# Design review: a minibinder against a bacterial Rieske (2Fe-2S) protein

Target, Rieske (2Fe-2S) protein: MTSRSRPITLARSDEVEEGSLCGRWVGQHCIVLTRHEGQLRAFLSACPHRKAELATGKLHEGVLTCPWHGWRFDIATGRGLTNPHAKLEFFPVVEEKGEVTVWIPDHLLPWES

Starting binder, 79 residues: QSMKEVLKQTKRIMKKLLAIIKKLGIKDTAIITEIVENVYESFVGRNSFSKEMKARVRLSMQKHVVKFYDKNGLEPPHQ

Predicted complex (target, then binder):
């Protein structure tokens, strides 16, 4: 059985700009919101390498670079470019009536733990 | 300690640390990153912060470092 998720509205549409990284806190976890080629992406800010916050990284020509140890990721797929076995943890995201809503797994929610 | 007070203290720590790094002429961003990691661990270890507080402090310190790199024409570490 799959784990449960619930929708959390994290931003207005105008706060998530093309190529920028917008961090939003859900309890102890930071969720990064961005647009790449018009497509919304939502992913966990903690880098799979050593938990550095990708919200402080750089996104350039579809490549997200962690500023701490330089690991790189393809933002379209989440796949690691530095380590192909690493990947961004994406969450489903929708945009409706000017709001950005992300489906967050229950185990990341502060009131579910 | 409130989150606001902790983040204010974090800002003061980082301003002092980065000023020292600049005065010493340290430009190797891998070394700077390691120094900041050690300061982070010492700060959170002395204060018994919650997981949430530790995460907020980490992000705050990383923001200051990235800003420092940009202002001083330094490139983040590459792998």
């Amino acid at each position: 059985m799959t784990s449960r998720s619930r929708p959390i509205t994290l931003a207005r549409s105008d706060e998530v700009e093309e190529g920028s990284l917008c961090g939003r806190w859900v309890g102890q976890h930071c969720i990064v919101l961005t647009r790449h080629e018009g497509q919304l992406r939502a992913f966990l800010s903690a880098c799979p390498h050593r938990k550095a916050e990708l919200a402080t990284g750089k996104l350039h020509e579809g490549v997200l670079t962690c500023p701490w140890h330089g690991w790189r990721f393809d933002i379209a797929t989440g796949r690691g470019l530095t380590n192909p076995h690493a990947k961004l943890e994406f969450f489903p995201v929708v945009e409706e009536k000017g709001e950005v809503t992300v489906w967050i797994p229950d185990h990341l929610l502060p009131w579910e733990s | 300690q409130s989150m606001k007070e902790v983040l204010k203290q974090t800002k003061r720590i980082m301003k002092k640390l980065l000023a020292i790094i600049k005065k010493l002429g340290i430009k190797d961003t891998a070394i700077i990153t390691e120094i900041v990691e050690n300061v982070y661990e010492s700060f959170v270890g002395r204060n018994s912060f919650s997981k949430e507080m530790k995460a907020r402090v980490r992000l705050s310190m990383q923001k200051h470092v990235v800003k420092f790199y940009d202002k001083n024409g330094l490139e983040p570490p590459h792998q």

The structures and binding effects described here were all computed; none was measured.

## Candidate 1: Glu52→Phe

The starting design was the first reference. Its Glu52, on helix 3 of the binder, lay against the target's Gly27 and Gln28. The edit exchanged a charged side chain for a large aromatic one.

Predicted effect on the binder's hold on the target: neither tighter nor looser. The reference stayed as it was. Phe52 kept Gly27 and reached Pro110 but gave up Gln28, while the binder's Ala55 picked up Gln28 and Arg56 hydrogen-bonded to the backbone of Gly27. The gains and losses probably offset each other.

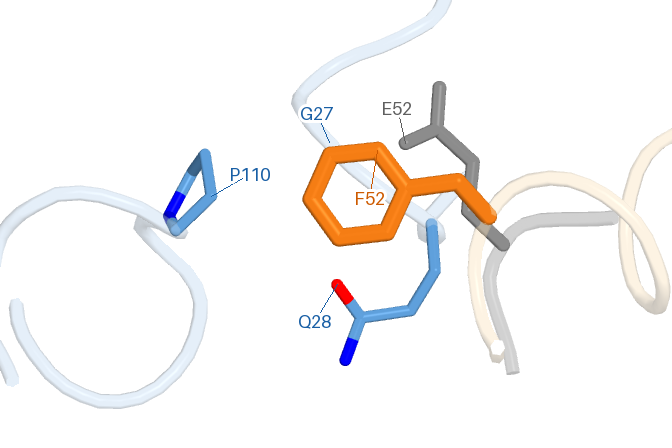
Glu52→Phe in close-up, with the old side chain in gray, the new one in orange and the target's Gly27, Gln28 and Pro110 in blue. Throughout, dashed lines are the polar contacts of just the one model drawn; the discussion ignores those that don't recur across predictions.

## Candidate 2: His64→Tyr

His64, also on helix 3, had no steady contact with the target. The edit put a larger aromatic residue with a hydroxyl group in its place.

With His64→Tyr introduced, the modelled complex with the target was no different, and Glu52 and His64 both remained in the reference. Tyr64 found no steady target contact either, which probably explains why the change mattered so little.

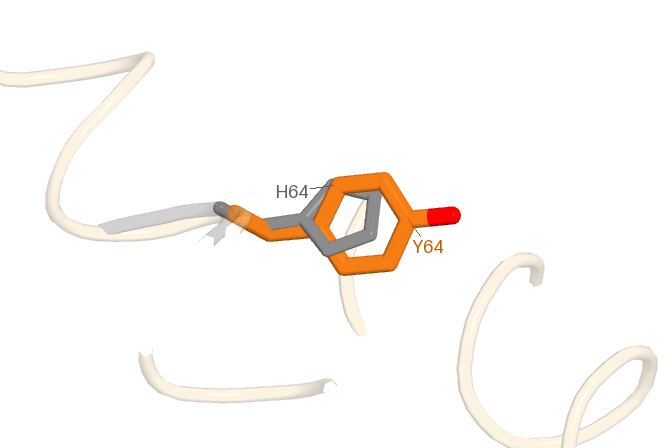
Close-up of His64→Tyr, where no target residue is close enough to be drawn.

## Candidate 3: Val65→Ile

Val65 on helix 3 packed against the target's Trp68. Isoleucine is just as greasy but one carbon larger.

Val65→Ile, binder against the target: a predicted regression from the running best, so Val65 was kept. The model did not settle on a reliable position for Ile65, so its contacts cannot be read. Since polarity hardly changed, the extra bulk may be what the site could not absorb.

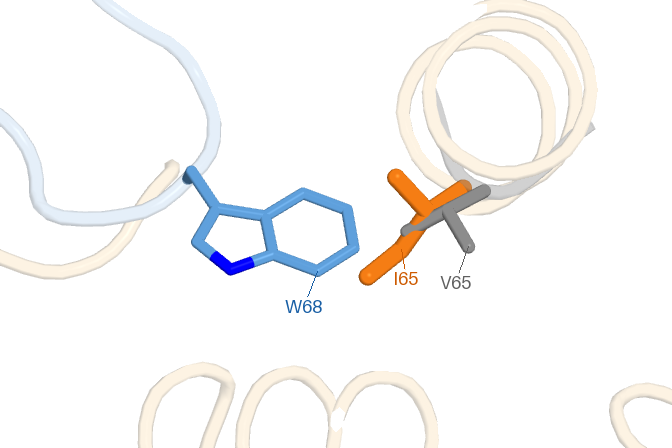
Close-up of Val65→Ile beside the target's Trp68.

## Candidate 4: Arg58→Phe

Arg58 on helix 3 made only marginal contact with the target's Lys51, Ala52 and Glu53. The edit removed its positive charge and put an aromatic ring there.

The Arg58→Phe variant's predicted affinity for the target decreased sharply, and Arg58 stayed. Phe58 had no dependable placement in the model. Losing a positive charge close to the target's Glu53 may be part of the reason, though such light contacts do not account for so large a drop.

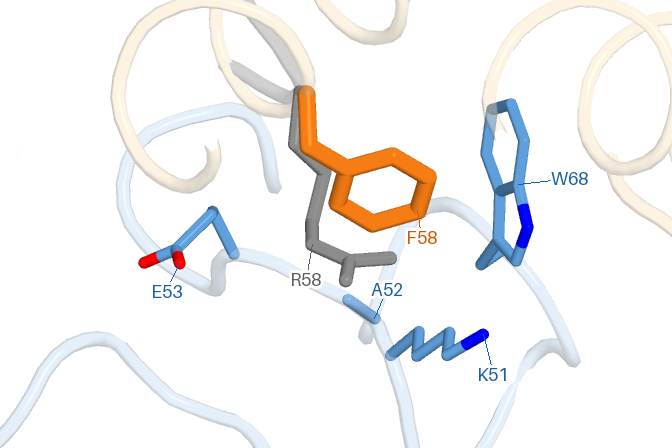
Close-up of Arg58→Phe with the target's Lys51, Ala52, Glu53 and Trp68.

## Candidate 5: Glu52→Tyr

This edit returned to Glu52, still resting on the target's Gly27 and Gln28 in the reference. Tyrosine is phenylalanine plus a hydroxyl group.

The Glu52→Tyr variant was predicted to bind less tightly than the running best; Glu52 was retained. Tyr52 could not be placed with confidence. Phenylalanine had been tolerated here, so aromatic bulk alone is probably not the problem. The added hydroxyl is the only difference between the two, but the contacts do not show why it would hurt.

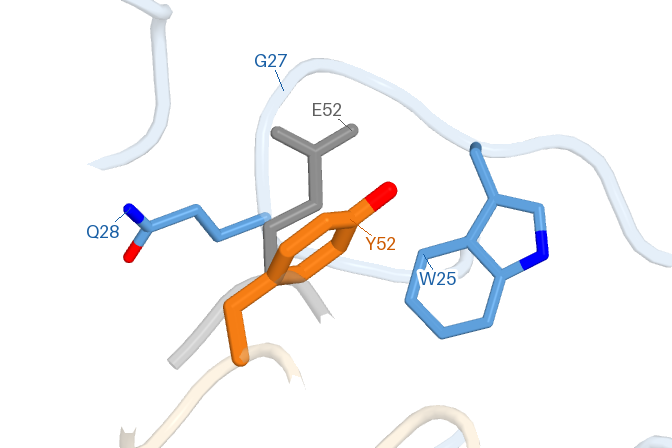
Close-up of Glu52→Tyr with the target's Trp25, Gly27 and Gln28.

## Candidate 6: Thr33→Val

Thr33, on helix 2 of the binder, packed against the target's Trp68. Valine has nearly the same size and shape but replaces the hydroxyl with a methyl group.

Predicted effect on the binder's hold on the target: tighter. Val33 was carried forward into the reference. It still packed on Trp68 and now touched His69 as well. A fully nonpolar side chain probably suits the face of a tryptophan better than one carrying a hydroxyl.

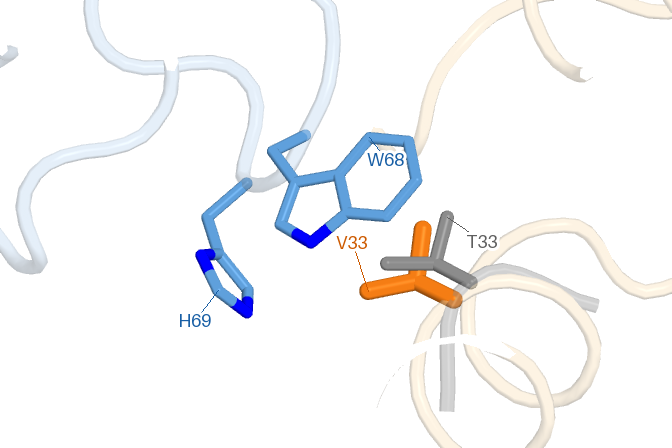
Close-up of Thr33→Val with the target's Trp68 and His69.

## Candidate 7: Ile20→Glu

Ile20 sits on helix 1 and had no steady contact with the target. The edit replaced a greasy side chain with a negatively charged one.

When Ile20→Glu was introduced, the complex with the target was predicted to be no different, and the reference kept Ile20. Glu20 made no steady target contact. Even a drastic change of chemistry seems to matter little at a position this detached from the interface.

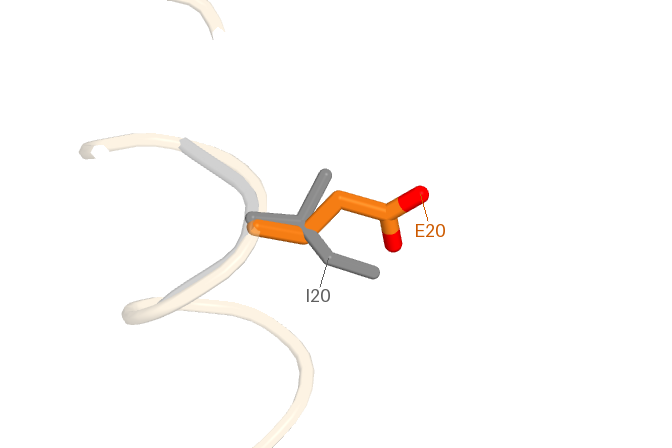
Close-up of Ile20→Glu, where no target residue is close enough to be drawn.

## Candidate 8: Gln62→Met

Gln62 on helix 3 packed against the target's Ala52, Glu53, Thr56 and Trp68, and its side chain hydrogen-bonded to the backbone of Glu53. Methionine is similar in length but cannot form that bond.

Gln62→Met, binder against the target: no predicted change from the running best, so Gln62 stayed. Met62 kept all four packing contacts and added Pro67, but the hydrogen bond was gone. Elsewhere, the binder's Arg58 packed on Lys51 and its Tyr69 hydrogen-bonded to the backbone of Pro67. The added contacts plausibly made up for the lost bond.

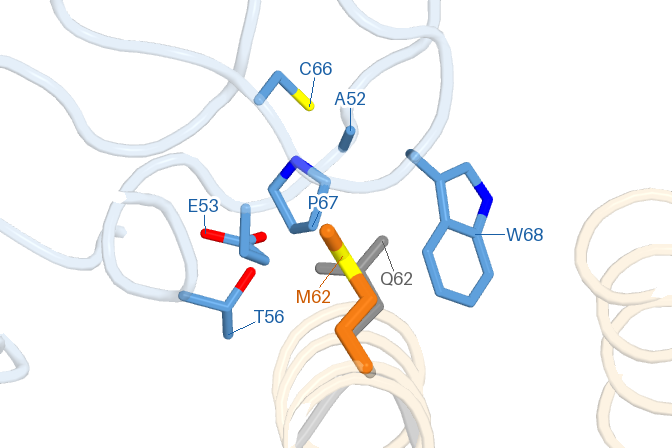
Close-up of Gln62→Met with the target's Ala52, Glu53, Thr56, Cys66, Pro67 and Trp68.

## Candidate 9: Arg56→Gln

Arg56 on helix 3 packed along the target's Trp25. Glutamine is still polar, but it is shorter and uncharged.

The Arg56→Gln variant's affinity for the target was predicted to fall by a large margin, and Arg56 was kept. The model gave no trustworthy position for Gln56. The likeliest loss is the long, positively charged side chain that had covered the tryptophan, though this edit cannot separate length from charge.

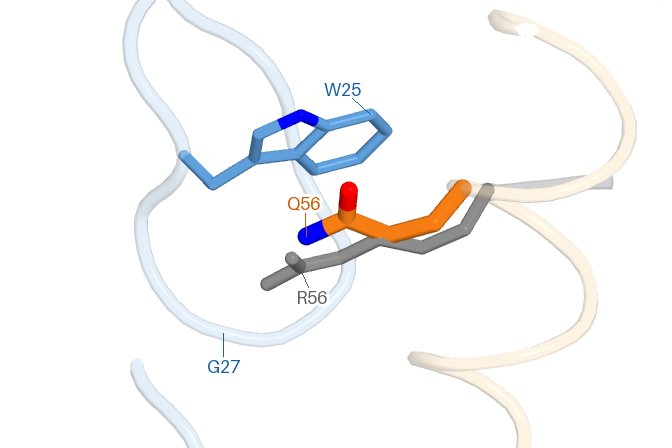
Close-up of Arg56→Gln with the target's Trp25 and Gly27.

## Candidate 10: Leu59→Phe

Leu59 on helix 3 packed against the target's Trp25, Glu53 and Thr56. The edit kept the side chain nonpolar but made it larger and aromatic.

The Leu59→Phe variant was predicted to bind more tightly than the running best, and Phe59 joined Val33 in the reference. It held all three earlier contacts and added Ala55, while the binder's Lys63 came to rest on Thr56. The broader nonpolar surface probably fills this patch more completely.

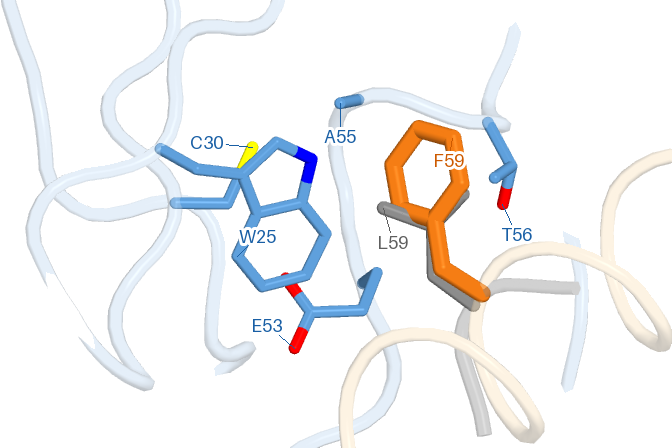
Close-up of Leu59→Phe with the target's Trp25, Cys30, Glu53, Ala55 and Thr56.

## Candidate 11: Val33→Ala

Val33, introduced earlier in place of threonine, packed on the target's Trp68 in the current reference. Alanine is nonpolar too, but much smaller.

Predicted effect on the binder's hold on the target: looser. Val33 remained. Ala33 still touched Trp68, and the binder's Pro76 gained a contact with Gly70, but its Gln62 lost Thr56. The smaller side chain probably covers less of the tryptophan.

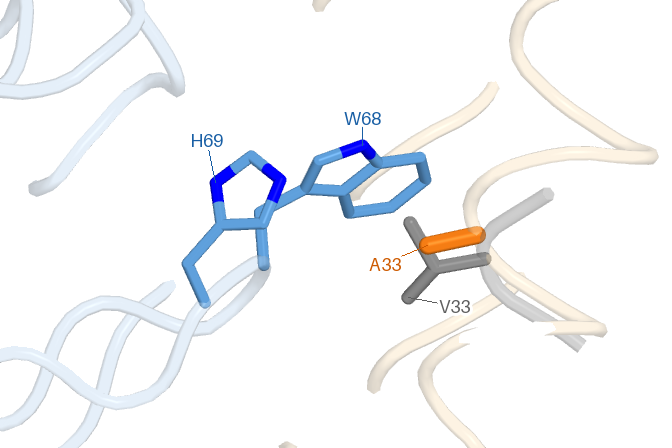
Close-up of Val33→Ala with the target's Trp68 and His69.

## Candidate 12: Ile20→Leu

Ile20 on helix 1 still had no steady target contact. Leucine has the same size and greasiness, with its branch in a different place.

With Ile20→Leu in place, the complex with the target was expected to be no different, and Ile20 stayed. Leu20 touched nothing on the target steadily, in line with the glutamate tried here before.

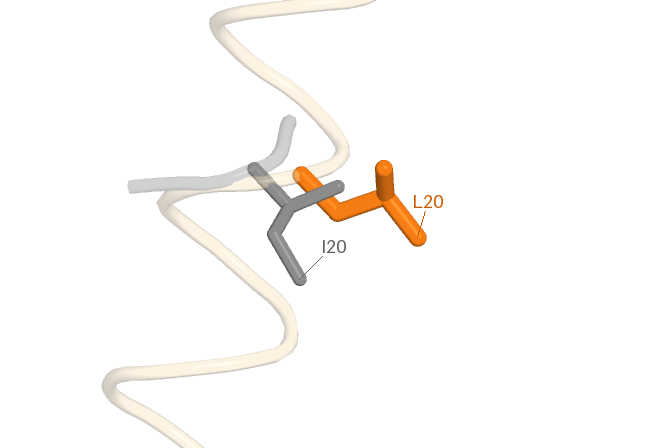
Close-up of Ile20→Leu, where no target residue is close enough to be drawn.

## Candidate 13: Val33→Glu

Here the valine packed on the target's Trp68 gave way to a longer, negatively charged residue.

Val33→Glu, binder against the target: a severe predicted regression from the running best, so Val33 was kept. Glu33 did hydrogen-bond to Trp68 and His69 and packed on Trp68. However, the binder's Val36 lost its packing on Trp68, and Glu37 lost both its packing and its hydrogen bond there. The newcomer probably displaced neighbors that had served the same tryptophan, and its charge may repel that of nearby Glu37.

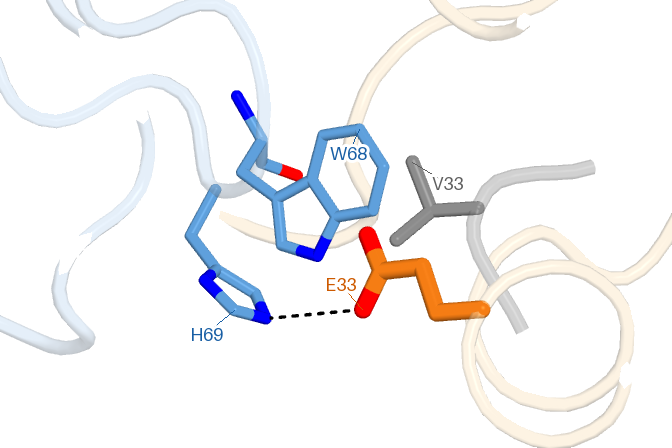
Close-up of Val33→Glu with the target's Trp68 and His69.

## Candidate 14: Glu37→Asp

Glu37 on helix 2 hydrogen-bonded to the target's Trp68 and packed against it. Aspartate carries the same charge on a side chain one carbon shorter.

The Glu37→Asp variant's predicted affinity for the target increased, and Asp37 entered the reference beside Val33 and Phe59. It made the same hydrogen bond and the same packing contact with Trp68. The contacts therefore do not explain the gain; a better fit of the shorter side chain is only a possibility.

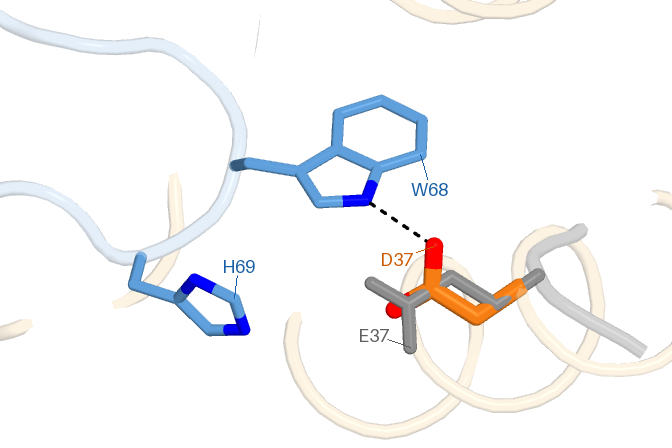
Close-up of Glu37→Asp with the target's Trp68 and His69.

## Candidate 15: Tyr69→Phe

Tyr69, on helix 3, only grazed the target's Pro67. The edit removed its hydroxyl and kept the ring.

The Tyr69→Phe variant was predicted to bind on par with the running best, and Tyr69 stayed. Phe69 grazed Pro67 in the same way. Among the binder's other residues, Ala55 gained Gln28, Gln62 gained Glu53, and Pro77 formed a backbone-to-backbone hydrogen bond with Gly70, while Gln79 lost Thr82. The hydroxyl appears to contribute little here.

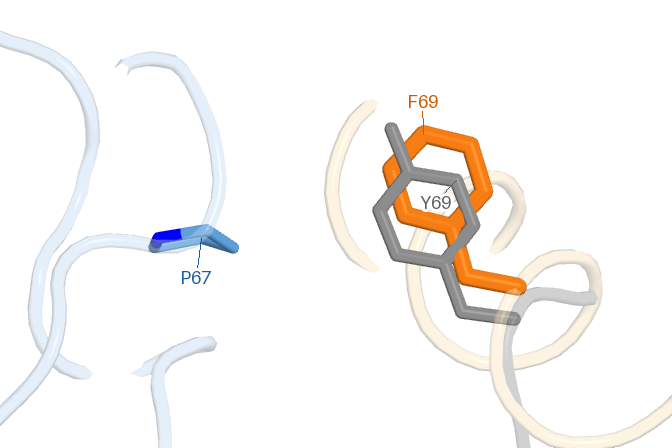
Close-up of Tyr69→Phe beside the target's Pro67.

## Candidate 16: Arg58→His

In the current reference, Arg58 made slight contact with the target's Lys51 only. Histidine is shorter and mostly uncharged at neutral pH.

Predicted effect on the binder's hold on the target: looser. Arg58 was retained. His58 lightly touched Lys51 and Ala52, and the binder's Ala55 and Gln62 gained Gln28 and Glu53, respectively. Those gains did not rescue it. As with phenylalanine, loss of the full positive charge is a plausible cause, but the contacts do not prove it.

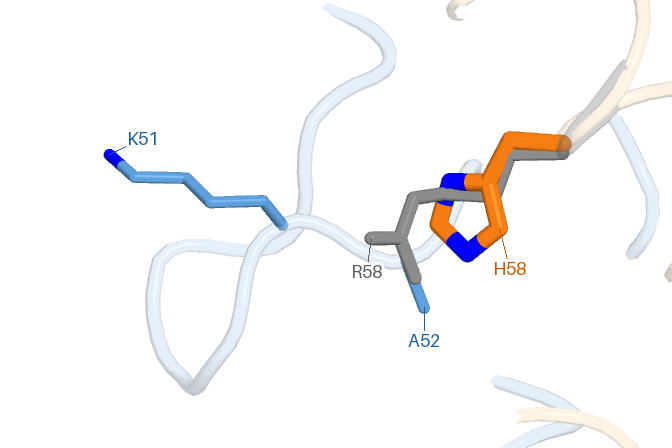
Close-up of Arg58→His with the target's Lys51 and Ala52.

## The resulting design

The best design was the one reached at candidate 14, carrying Thr33→Val, Leu59→Phe and Glu37→Asp. Its binding was predicted to be far better than the starting design's.

Final binder: QSMKEVLKQTKRIMKKLLAIIKKLGIKDTAIIVEIVDNVYESFVGRNSFSKEMKARVRFSMQKHVVKFYDKNGLEPPHQ

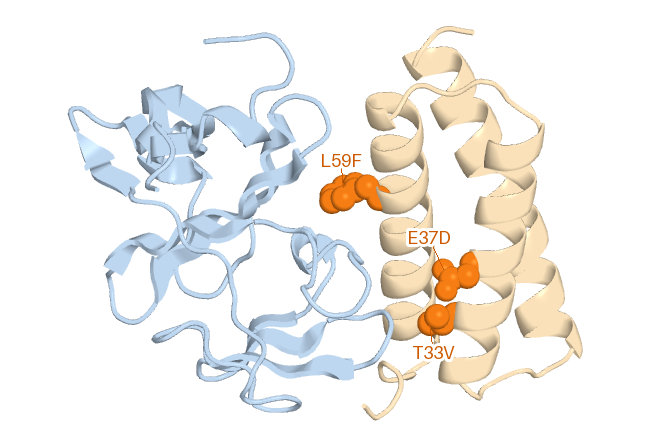
The whole final complex, with the target in pale blue, the binder in pale orange and the side chains that differ from the start as orange spheres.

## What this target wants from a binder

The predictions favor a binder that covers two tryptophans on the target, Trp68 and Trp25.

Against Trp68, position 33 wants a compact nonpolar side chain of valine's size: threonine and alanine were predicted to be weaker, and glutamate far weaker. Position 37 favors a short acid, with aspartate ahead of glutamate for reasons the contacts leave open. Position 65 favors valine over the slightly larger isoleucine.

Against Trp25, position 59 favors a large aromatic, phenylalanine over leucine, which also reaches Glu53, Ala55 and Thr56. Position 56 favors arginine, and shortening it to neutral glutamine is best avoided. Arginine is also preferred at position 58 despite its faint contacts, since phenylalanine and histidine both fell short in the predictions.

Some positions leave room. Position 62 accepted glutamine or methionine, and position 69 tyrosine or phenylalanine. Position 52 took glutamate or phenylalanine but not tyrosine. Positions 20 and 64 lie away from the target, and the edits tried there made no predicted difference.

A new contact is not a gain in itself: in the model, Glu33 won hydrogen bonds while its neighbors lost their hold on Trp68.